# Substitutions in a minibinder against ParE

The target is ParE, a plasmid stabilization protein from Alphaproteobacteria. Its binding site is a mostly helical surface where aromatic side chains lie among charged ones.

Target sequence: MQSHDLTLAAEEDLRGIWRYTYETWGFDQAETYFDRIEACCEAVGRKQAQSRALDGLPDGIRIHRCEHHYIVWLDGDRPIIIAILHERMDFMRRLKDRL

Starting 94-residue minibinder: EEINFEEIDFKNLSDEEIEELAKALVEASGVEDEEYKKELVEEQKLFLKEIKKRGGKKATIKLFVRLFGRLFERNGTPEARKYFSNLKAQAAAQ

Structure prediction before any mutation:
Amino acid sequence: MQSHDLTLAAEEDLRGIWRYTYETWGFDQAETYFDRIEACCEAVGRKQAQSRALDGLPDGIRIHRCEHHYIVWLDGDRPIIIAILHERMDFMRRLKDRL
Amino acid sequence: EEINFEEIDFKNLSDEEIEELAKALVEASGVEDEEYKKELVEEQKLFLKEIKKRGGKKATIKLFVRLFGRLFERNGTPEARKYFSNLKAQAAAQ
């Protein structure tokens, strides 16, 4: 059993990241980047990722920067990752339907 | 519809067999939205072509399971869920 959960939307974010990276840089780069993102997700689940709150987000929502993406999760005994967003995205606009 | 990855000869799949396998996997996933199913079929075709290109390497199949396994774990047929759970466990041991 994994140390965390992902919502359906977060899973779609992960596949989108892999597909974009694959189409842009090729399979080996996509695999390497995906490994890094997954390692960060695992660190979130193990409570080992540096985290912070962000103004405008509900209590209990934490973020961590992983490479060029932010991992966003609902904190708890088993964190629930709700989004994995590129660093240039508008978080509030992207998160409104997920909270 | 039963999916048996251990019987698949990935390195010798034709393009037609790849498309048929991608469609069968998406049908086994339990996804109902037709537009999303079309996207998933294309994504799976891309990945199956990479598995073939790399000779069916276990590391490549492991990445496939990491990307798509949760679809089957949530809504897949009982046989698909069991198969991907076993494959995920095998990948983690390597």
């Amino acid at each position: 059993m994994q140390s965390h959960d992902l919502t359906l939307a977060a899973e779609e974010d992960l596949r989108g990241i892999w597909r974009y990276t694959y189409e842009t840089w090729g399979f080996d780069q996509a695999e390497t980047y995906f490994d890094r993102i997954e390692a960060c997700c695992e660190a979130v689940g193990r409570k080992q990722a540096q985290s912070r709150a962000l103004d405008g987000l509900p209590d209990g929502i934490r973020i961590h920067r992983c490479e060029h993406h932010y991992i966003v999760w609902l904190d708890g005994d088993r964190p629930i990752i709700i989004a994995i967003l590129h660093e240039r995205m508008d978080f509030m606009r992207r998160l409104k339907d997920r909270l | 519809e039963e999916i048996n990855f251990e019987e698949i000869d990935f390195k010798n799949l034709s393009d037609e067999e790849i498309e048929e396998l991608a469609k069968a996997l998406v049908e086994a996933s339990g996804v109902e939205d037709e537009e999303y199913k079309k996207e998933l079929v294309e994504e799976q075709k891309l990945f199956l072509k990479e598995i073939k290109k790399r000779g069916g390497k276990k590391a490549t199949i492991k990445l496939f399971v990491r990307l798509f396994g949760r679809l089957f774990e949530r809504n897949g047929t009982p046989e698909a869920r069991k198969y991907f759970s076993n494959l995920k466990a095998q990948a983690a041991a390597q």

The binder's second and third helices cover the target's aromatic patch of Trp18, Tyr22, Phe27 and Phe34. All structures and binding effects described here come from computation, and none has been measured. Each round modifies the current lead, initially the starting design.

## Round 1: E43Q and A59S

Binder Glu43, in helix 2, forms a salt bridge with target Arg19, while Ala59 in helix 3 has no stable contact. The pair is predicted to boost binding greatly, and the variant becomes the current lead.

Gln43 lies against target Arg15, binder Glu39 takes over the Arg19 bridge, and binder Leu46 reaches Trp18. Ser59 stays off the interface, so this rearrangement is the likelier cause.

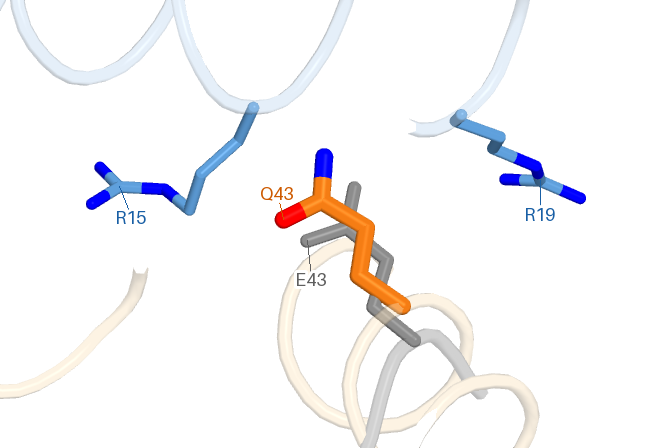
E43Q beside target Arg15 and Arg19, with the old side chain gray, the new one orange and target residues blue. These views use one predicted model apiece and draw its polar contacts as dashes; only those that persist from model to model count as bonds in the text.

## Round 2: E7K, T60V and L71I

The binder's loop residue Glu7 has no lasting contact. In helix 3, Thr60 rests on target Phe27 and Leu71 grazes Glu11 and Arg15. Predicted affinity falls, so the lead stands.

Val60 keeps Phe27 and Ile71 meets Arg15, but binder Leu46 loses Trp18 and Tyr22. That lost packing may be the cost.

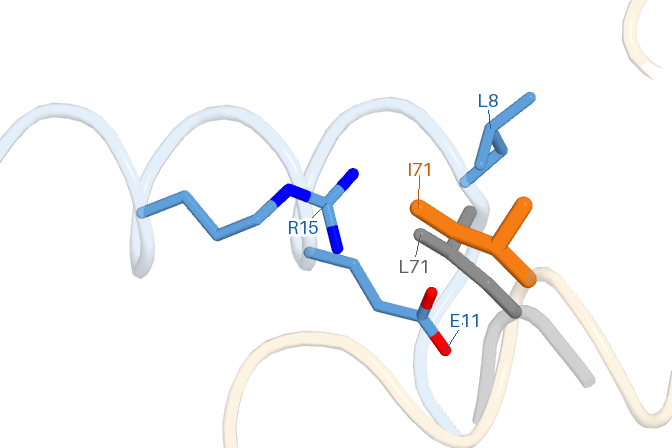
L71I near target Leu8, Glu11 and Arg15.

## Round 3: D33S, Y36K and R70P

Binder Asp33 is a loop residue with no steady partner. Tyr36 in helix 2 touches target Glu12 and hydrogen-bonds to Arg15, while Arg70 in helix 3 bonds to target Gln2 and pairs with Glu11. Predicted binding is improved, and all three substitutions carry forward.

Lys36 forms a salt bridge with Glu12, which may outweigh the bonds given up, although its effect is not isolated. Pro70 only brushes Glu11, and Ser33 remains uninvolved.

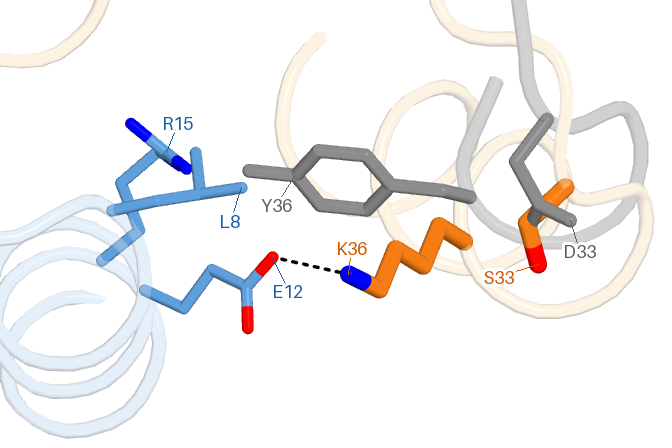
Y36K and D33S with target Leu8, Glu12 and Arg15.

## Round 4: F47D, R54Q and R66K

In helix 2, Phe47 sits against target Trp18 and Phe27, and Arg54 touches Phe27 and pairs with Asp28. In helix 3, Arg66 lies on target Phe34 and bridges to Asp35 and Glu38. Predicted affinity is much lower, and the set is dropped.

Asp47 finds polar partners in Trp18 and Arg19, but the Asp28 and Asp35 bridges disappear. Losing them while placing a charge among aromatic rings probably costs more than the new bonds return.

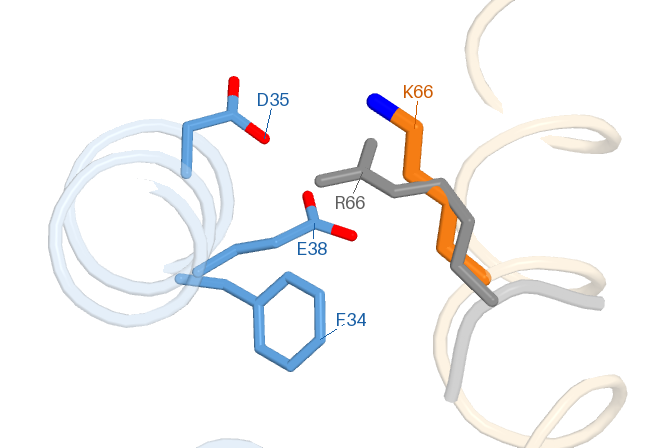
R66K beside target Phe34, Asp35 and Glu38.

## Round 5: L46N and E50K

Leu46 in helix 2 contacts target Trp18, Arg19, Tyr22 and Glu23. One turn along, Glu50 hydrogen-bonds to Tyr22 and touches Phe27. This variant is a far poorer predicted binder and is set aside.

Asn46 retains only Tyr22, and Lys50 only Phe27. Reduced hydrophobic coverage and the missing hydrogen bond could both contribute.

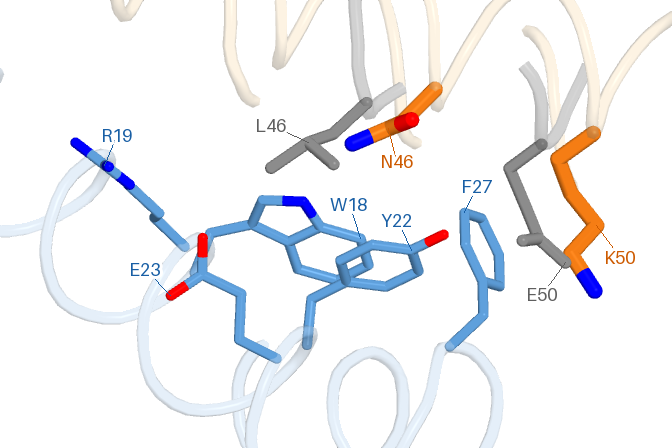
L46N and E50K with target Trp18, Arg19, Tyr22, Glu23 and Phe27.

## Round 6: Q43W and F47I

Binder Gln43 lies along target Arg15 and Arg19, and Phe47 against Trp18 and Phe27. Predicted binding is reduced, leaving the lead in place.

Trp43 adds contact with Trp18, which Ile47 also touches, but binder Lys36 loses its Glu12 bridge and Leu40 leaves Arg15. The bulky indole may be displacing its neighbors.

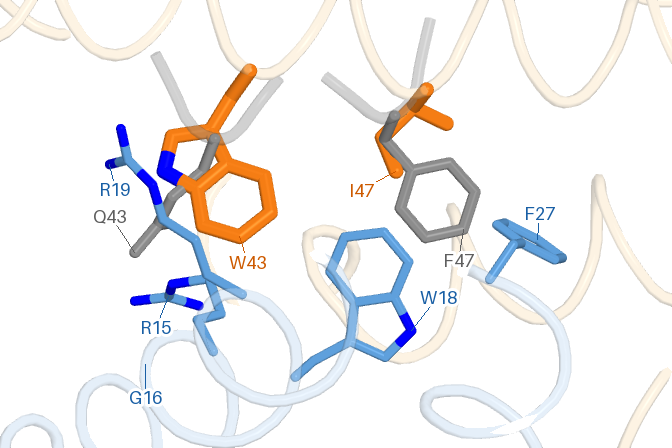
Q43W and F47I among target Arg15, Trp18, Arg19 and Phe27.

## Round 7: L40F, L63A and R74E

Leu40 in helix 2 touches target Arg15. In helix 3, Leu63 nestles among target Phe27, Glu31 and Phe34, while Arg74 bonds to the Leu6 backbone, touches Leu8 and pairs with Glu11. Predicted affinity falls sharply, and nothing is kept.

Phe40 still meets Arg15, but Ala63 reaches neither aromatic ring and Glu74 holds only Leu8. A cavity at 63 and a reversed charge near Glu11 are both plausible causes.

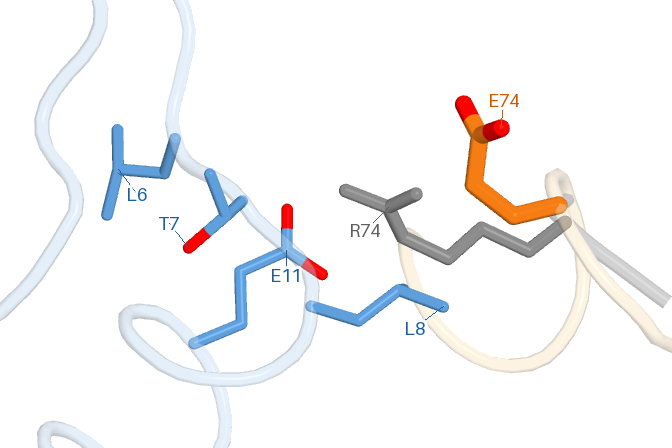
R74E beside target Leu6, Thr7, Leu8 and Glu11.

## Round 8: F47L, E50F and R74D

Binder Phe47 and Glu50 together cover target Trp18, Tyr22 and Phe27, while Arg74 holds Leu6, Leu8 and Glu11. The combination is predicted to diminish binding greatly and is discarded.

The complex cannot be modelled reliably, so the new contacts are unknown. Removing polar anchors at both ends of the site may be responsible.

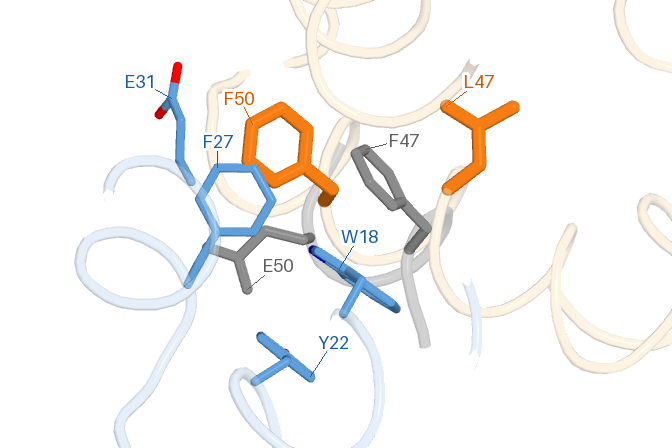
E50F and F47L, overlaid on the earlier design's pose, with target Trp18, Tyr22, Phe27 and Glu31.

## Round 9: E50L

Binder Glu50 accepts a hydrogen bond from target Tyr22 and rests against Phe27. With this single substitution, predicted affinity is far lower, so glutamate stays.

Leu50 touches Trp18, Tyr22 and Phe27 but cannot bond to the tyrosine hydroxyl, and binder Glu39 loses its Arg19 bridge. Extra hydrophobic contact apparently cannot replace the polar interaction.

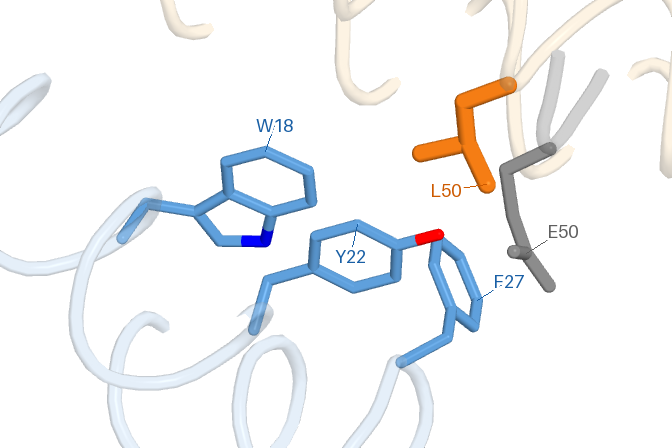
E50L with target Trp18, Tyr22 and Phe27.

## Round 10: E42D and R54Y

Glu42 in helix 2 skims target Arg19, while Arg54 lies on Phe27 and pairs with Asp28. Predicted binding is strongly reduced, and the lead is retained.

Asp42 remains peripheral. Tyr54 keeps Phe27 without the salt bridge, and binder Arg74 loses its bond to the Leu6 backbone. These polar losses are the likely reason.

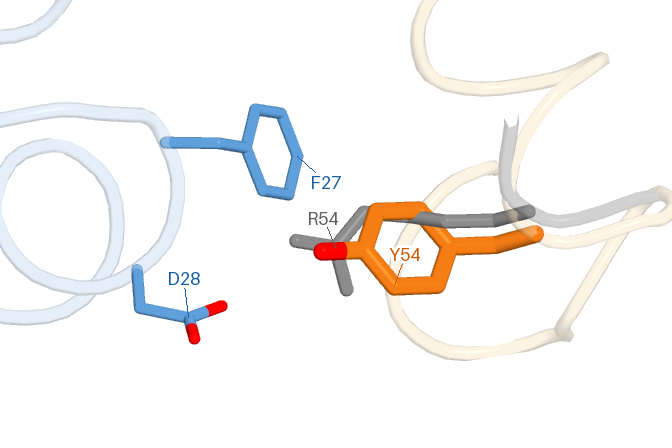
R54Y beside target Phe27 and Asp28.

## Round 11: R54E

This reverses the charge of binder Arg54, the partner of target Phe27 and Asp28. The result is a poorer predicted binder and is not adopted.

Glu54 makes no lasting contact, plausibly because Asp28 repels it. This supports a role for arginine's positive charge and long reach.

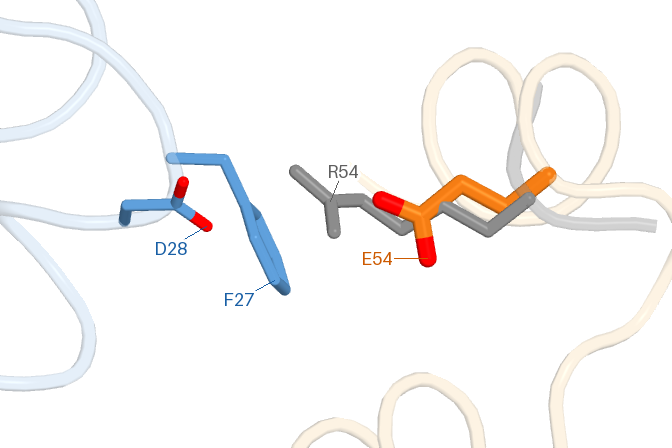
R54E with target Phe27 and Asp28.

## Round 12: E50Q and L71V

Binder Glu50 engages target Tyr22 and Phe27, while Leu71 only grazes Arg15. Predicted affinity is lower, and neither substitution is kept.

Gln50 preserves the hydrogen bond and Val71 stays marginal, although binder Leu46 loses Glu23. The contacts explain little here; either glutamate's charge or valine's weak helix preference could matter.

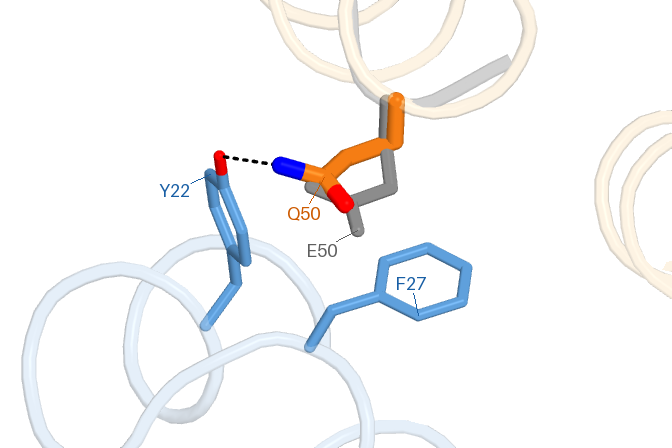
E50Q beside target Tyr22 and Phe27.

## Round 13: Q43W, E50Y and R74H

Binder Gln43 contacts target Arg15 and Arg19, Glu50 bonds to Tyr22, and Arg74 engages Leu6, Leu8 and Glu11. Predicted affinity falls steeply, so the lead holds.

No dependable bound arrangement emerges. As in round 8, Glu50 and Arg74 are replaced together, which suggests a shared cause, though Trp43 may add to it.

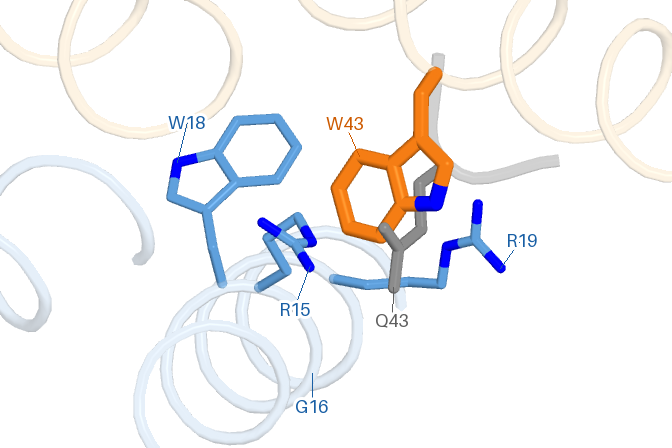
Q43W with target Arg15, Gly16, Trp18 and Arg19.

## Round 14: L46W and L67K

Binder Leu46 spans target Trp18, Arg19, Tyr22 and Glu23, and Leu67 in helix 3 fits against Arg15, Trp18 and Phe34. The pair is predicted to diminish binding severely and is dropped.

The binder's placement is too uncertain to read contacts from. Tryptophan may be too large, and lysine would bring positive charge into a hydrophobic spot beside Arg15.

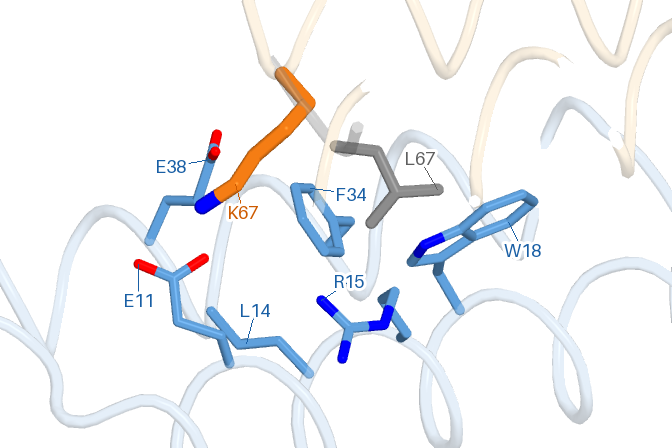
L67K among target residues including Arg15, Trp18 and Phe34.

## Round 15: F47I

Binder Phe47 leans on target Trp18 and Phe27. Predicted affinity rises, making this variant the current lead.

Ile47 touches only Trp18, while binder Lys36 settles against Glu12 and the Leu67 backbone bonds to Arg15. A smaller hydrophobic residue may let the helices seat better, though that backbone bond also appears in poorer variants. The result points to Trp43 as the liability in round 6.

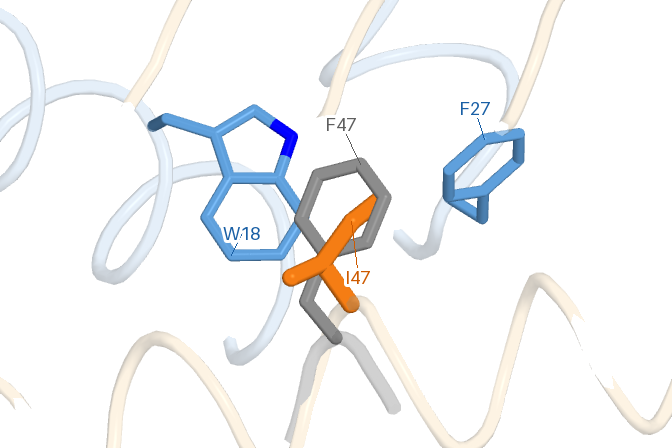
F47I beside target Trp18 and Phe27.

## Round 16: R66A and P70D

Binder Arg66 covers target Phe34 and pairs with Asp35 and Glu38, while Pro70 hardly reaches Glu11. This is a much poorer predicted binder, and the lead stays.

Ala66 keeps Phe34 but forms no salt bridges, and Asp70 puts negative charge near Glu11. Both probably suit this acidic flank badly.

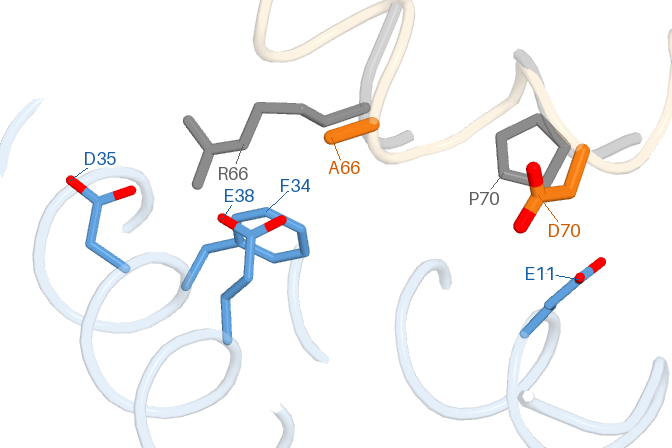
R66A and P70D with target Glu11, Phe34, Asp35 and Glu38.

## Round 17: E39R, Q43L and R54H

Along helix 2, Glu39 pairs with target Arg19, Gln43 touches Arg15 and Arg19, and Arg54 engages Phe27 and Asp28. Predicted binding is reduced, and none carries forward.

Leu43 adds Trp18, but Arg39 only brushes Arg19 and His54 holds just Phe27. The lost salt bridges likely outweigh the added packing.

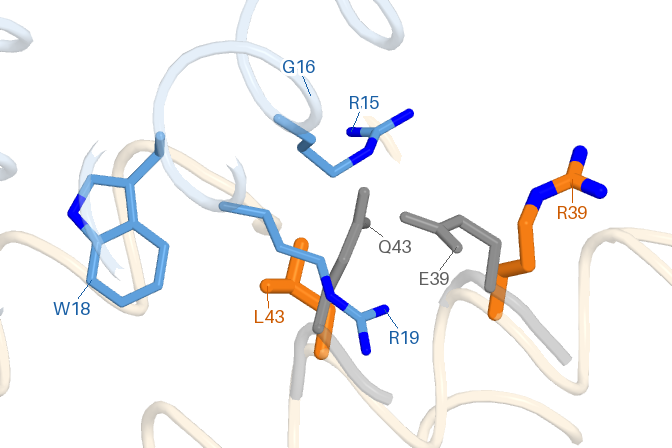
Q43L and E39R near target Arg15, Gly16, Trp18 and Arg19.

## Round 18: L46Q, L63I and F68D

Binder Leu46 and Leu63 together cover the target's aromatic patch, and Phe68 in helix 3 lies against target Arg15. Predicted affinity is far lower, and the variant is set aside.

Modelling gives no trustworthy complex. Making positions 46 and 68 polar may erode the hydrophobic face, but the change of shape at 63 could also contribute.

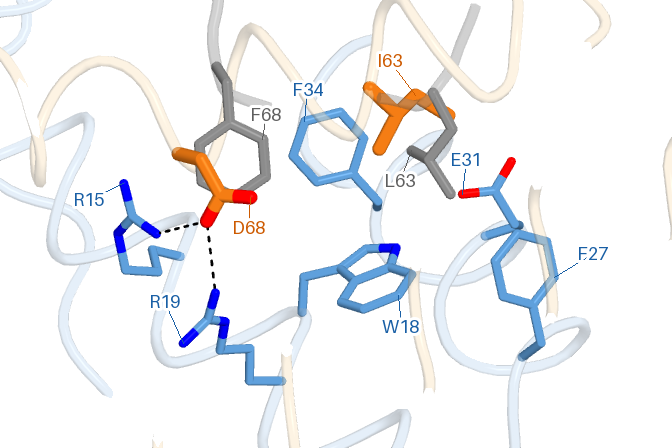
L63I and F68D with target residues including Arg15, Trp18, Phe27 and Phe34.

## The resulting design and what ParE wants

The best design comes from round 15. It carries D33S, Y36K, E43Q, F47I, A59S and R70P, and its predicted affinity is far higher than the starting design's.

Final sequence: EEINFEEIDFKNLSDEEIEELAKALVEASGVESEEKKKELVEQQKLILKEIKKRGGKKSTIKLFVRLFGPLFERNGTPEARKYFSNLKAQAAAQ

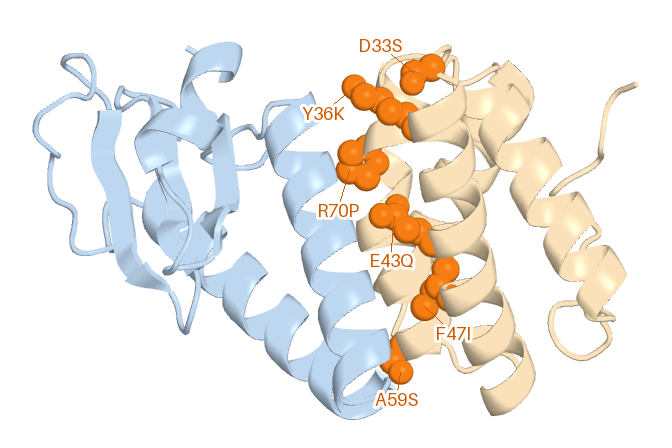
The whole final complex, with the target pale blue, the binder pale orange and side chains that differ from the start as orange spheres.

The predictions favor an aliphatic center, with binder Leu46, Ile47, Leu63 and Leu67 covering target Trp18, Tyr22, Phe27 and Phe34. Isoleucine at 47 is the only gain traced to a single substitution. Beside this center, binder Leu40, Gln43 and Phe68 surround target Arg15.

Around the edge, they favor complementary polar groups. Binder Glu50 bonds to target Tyr22 and binder Arg54 pairs with target Asp28, both supported by single substitutions. Evidence from combined changes also favors binder Lys36 opposite target Glu12, Glu39 opposite Arg19, Arg66 opposite Asp35 and Glu38, and Arg74 opposite Glu11.

They disfavor tryptophan at 43, charged or polar residues in the hydrophobic center, acidic residues facing the target's acidic flanks, and trading a hydrogen bond or salt bridge at the edge for more hydrophobic contact.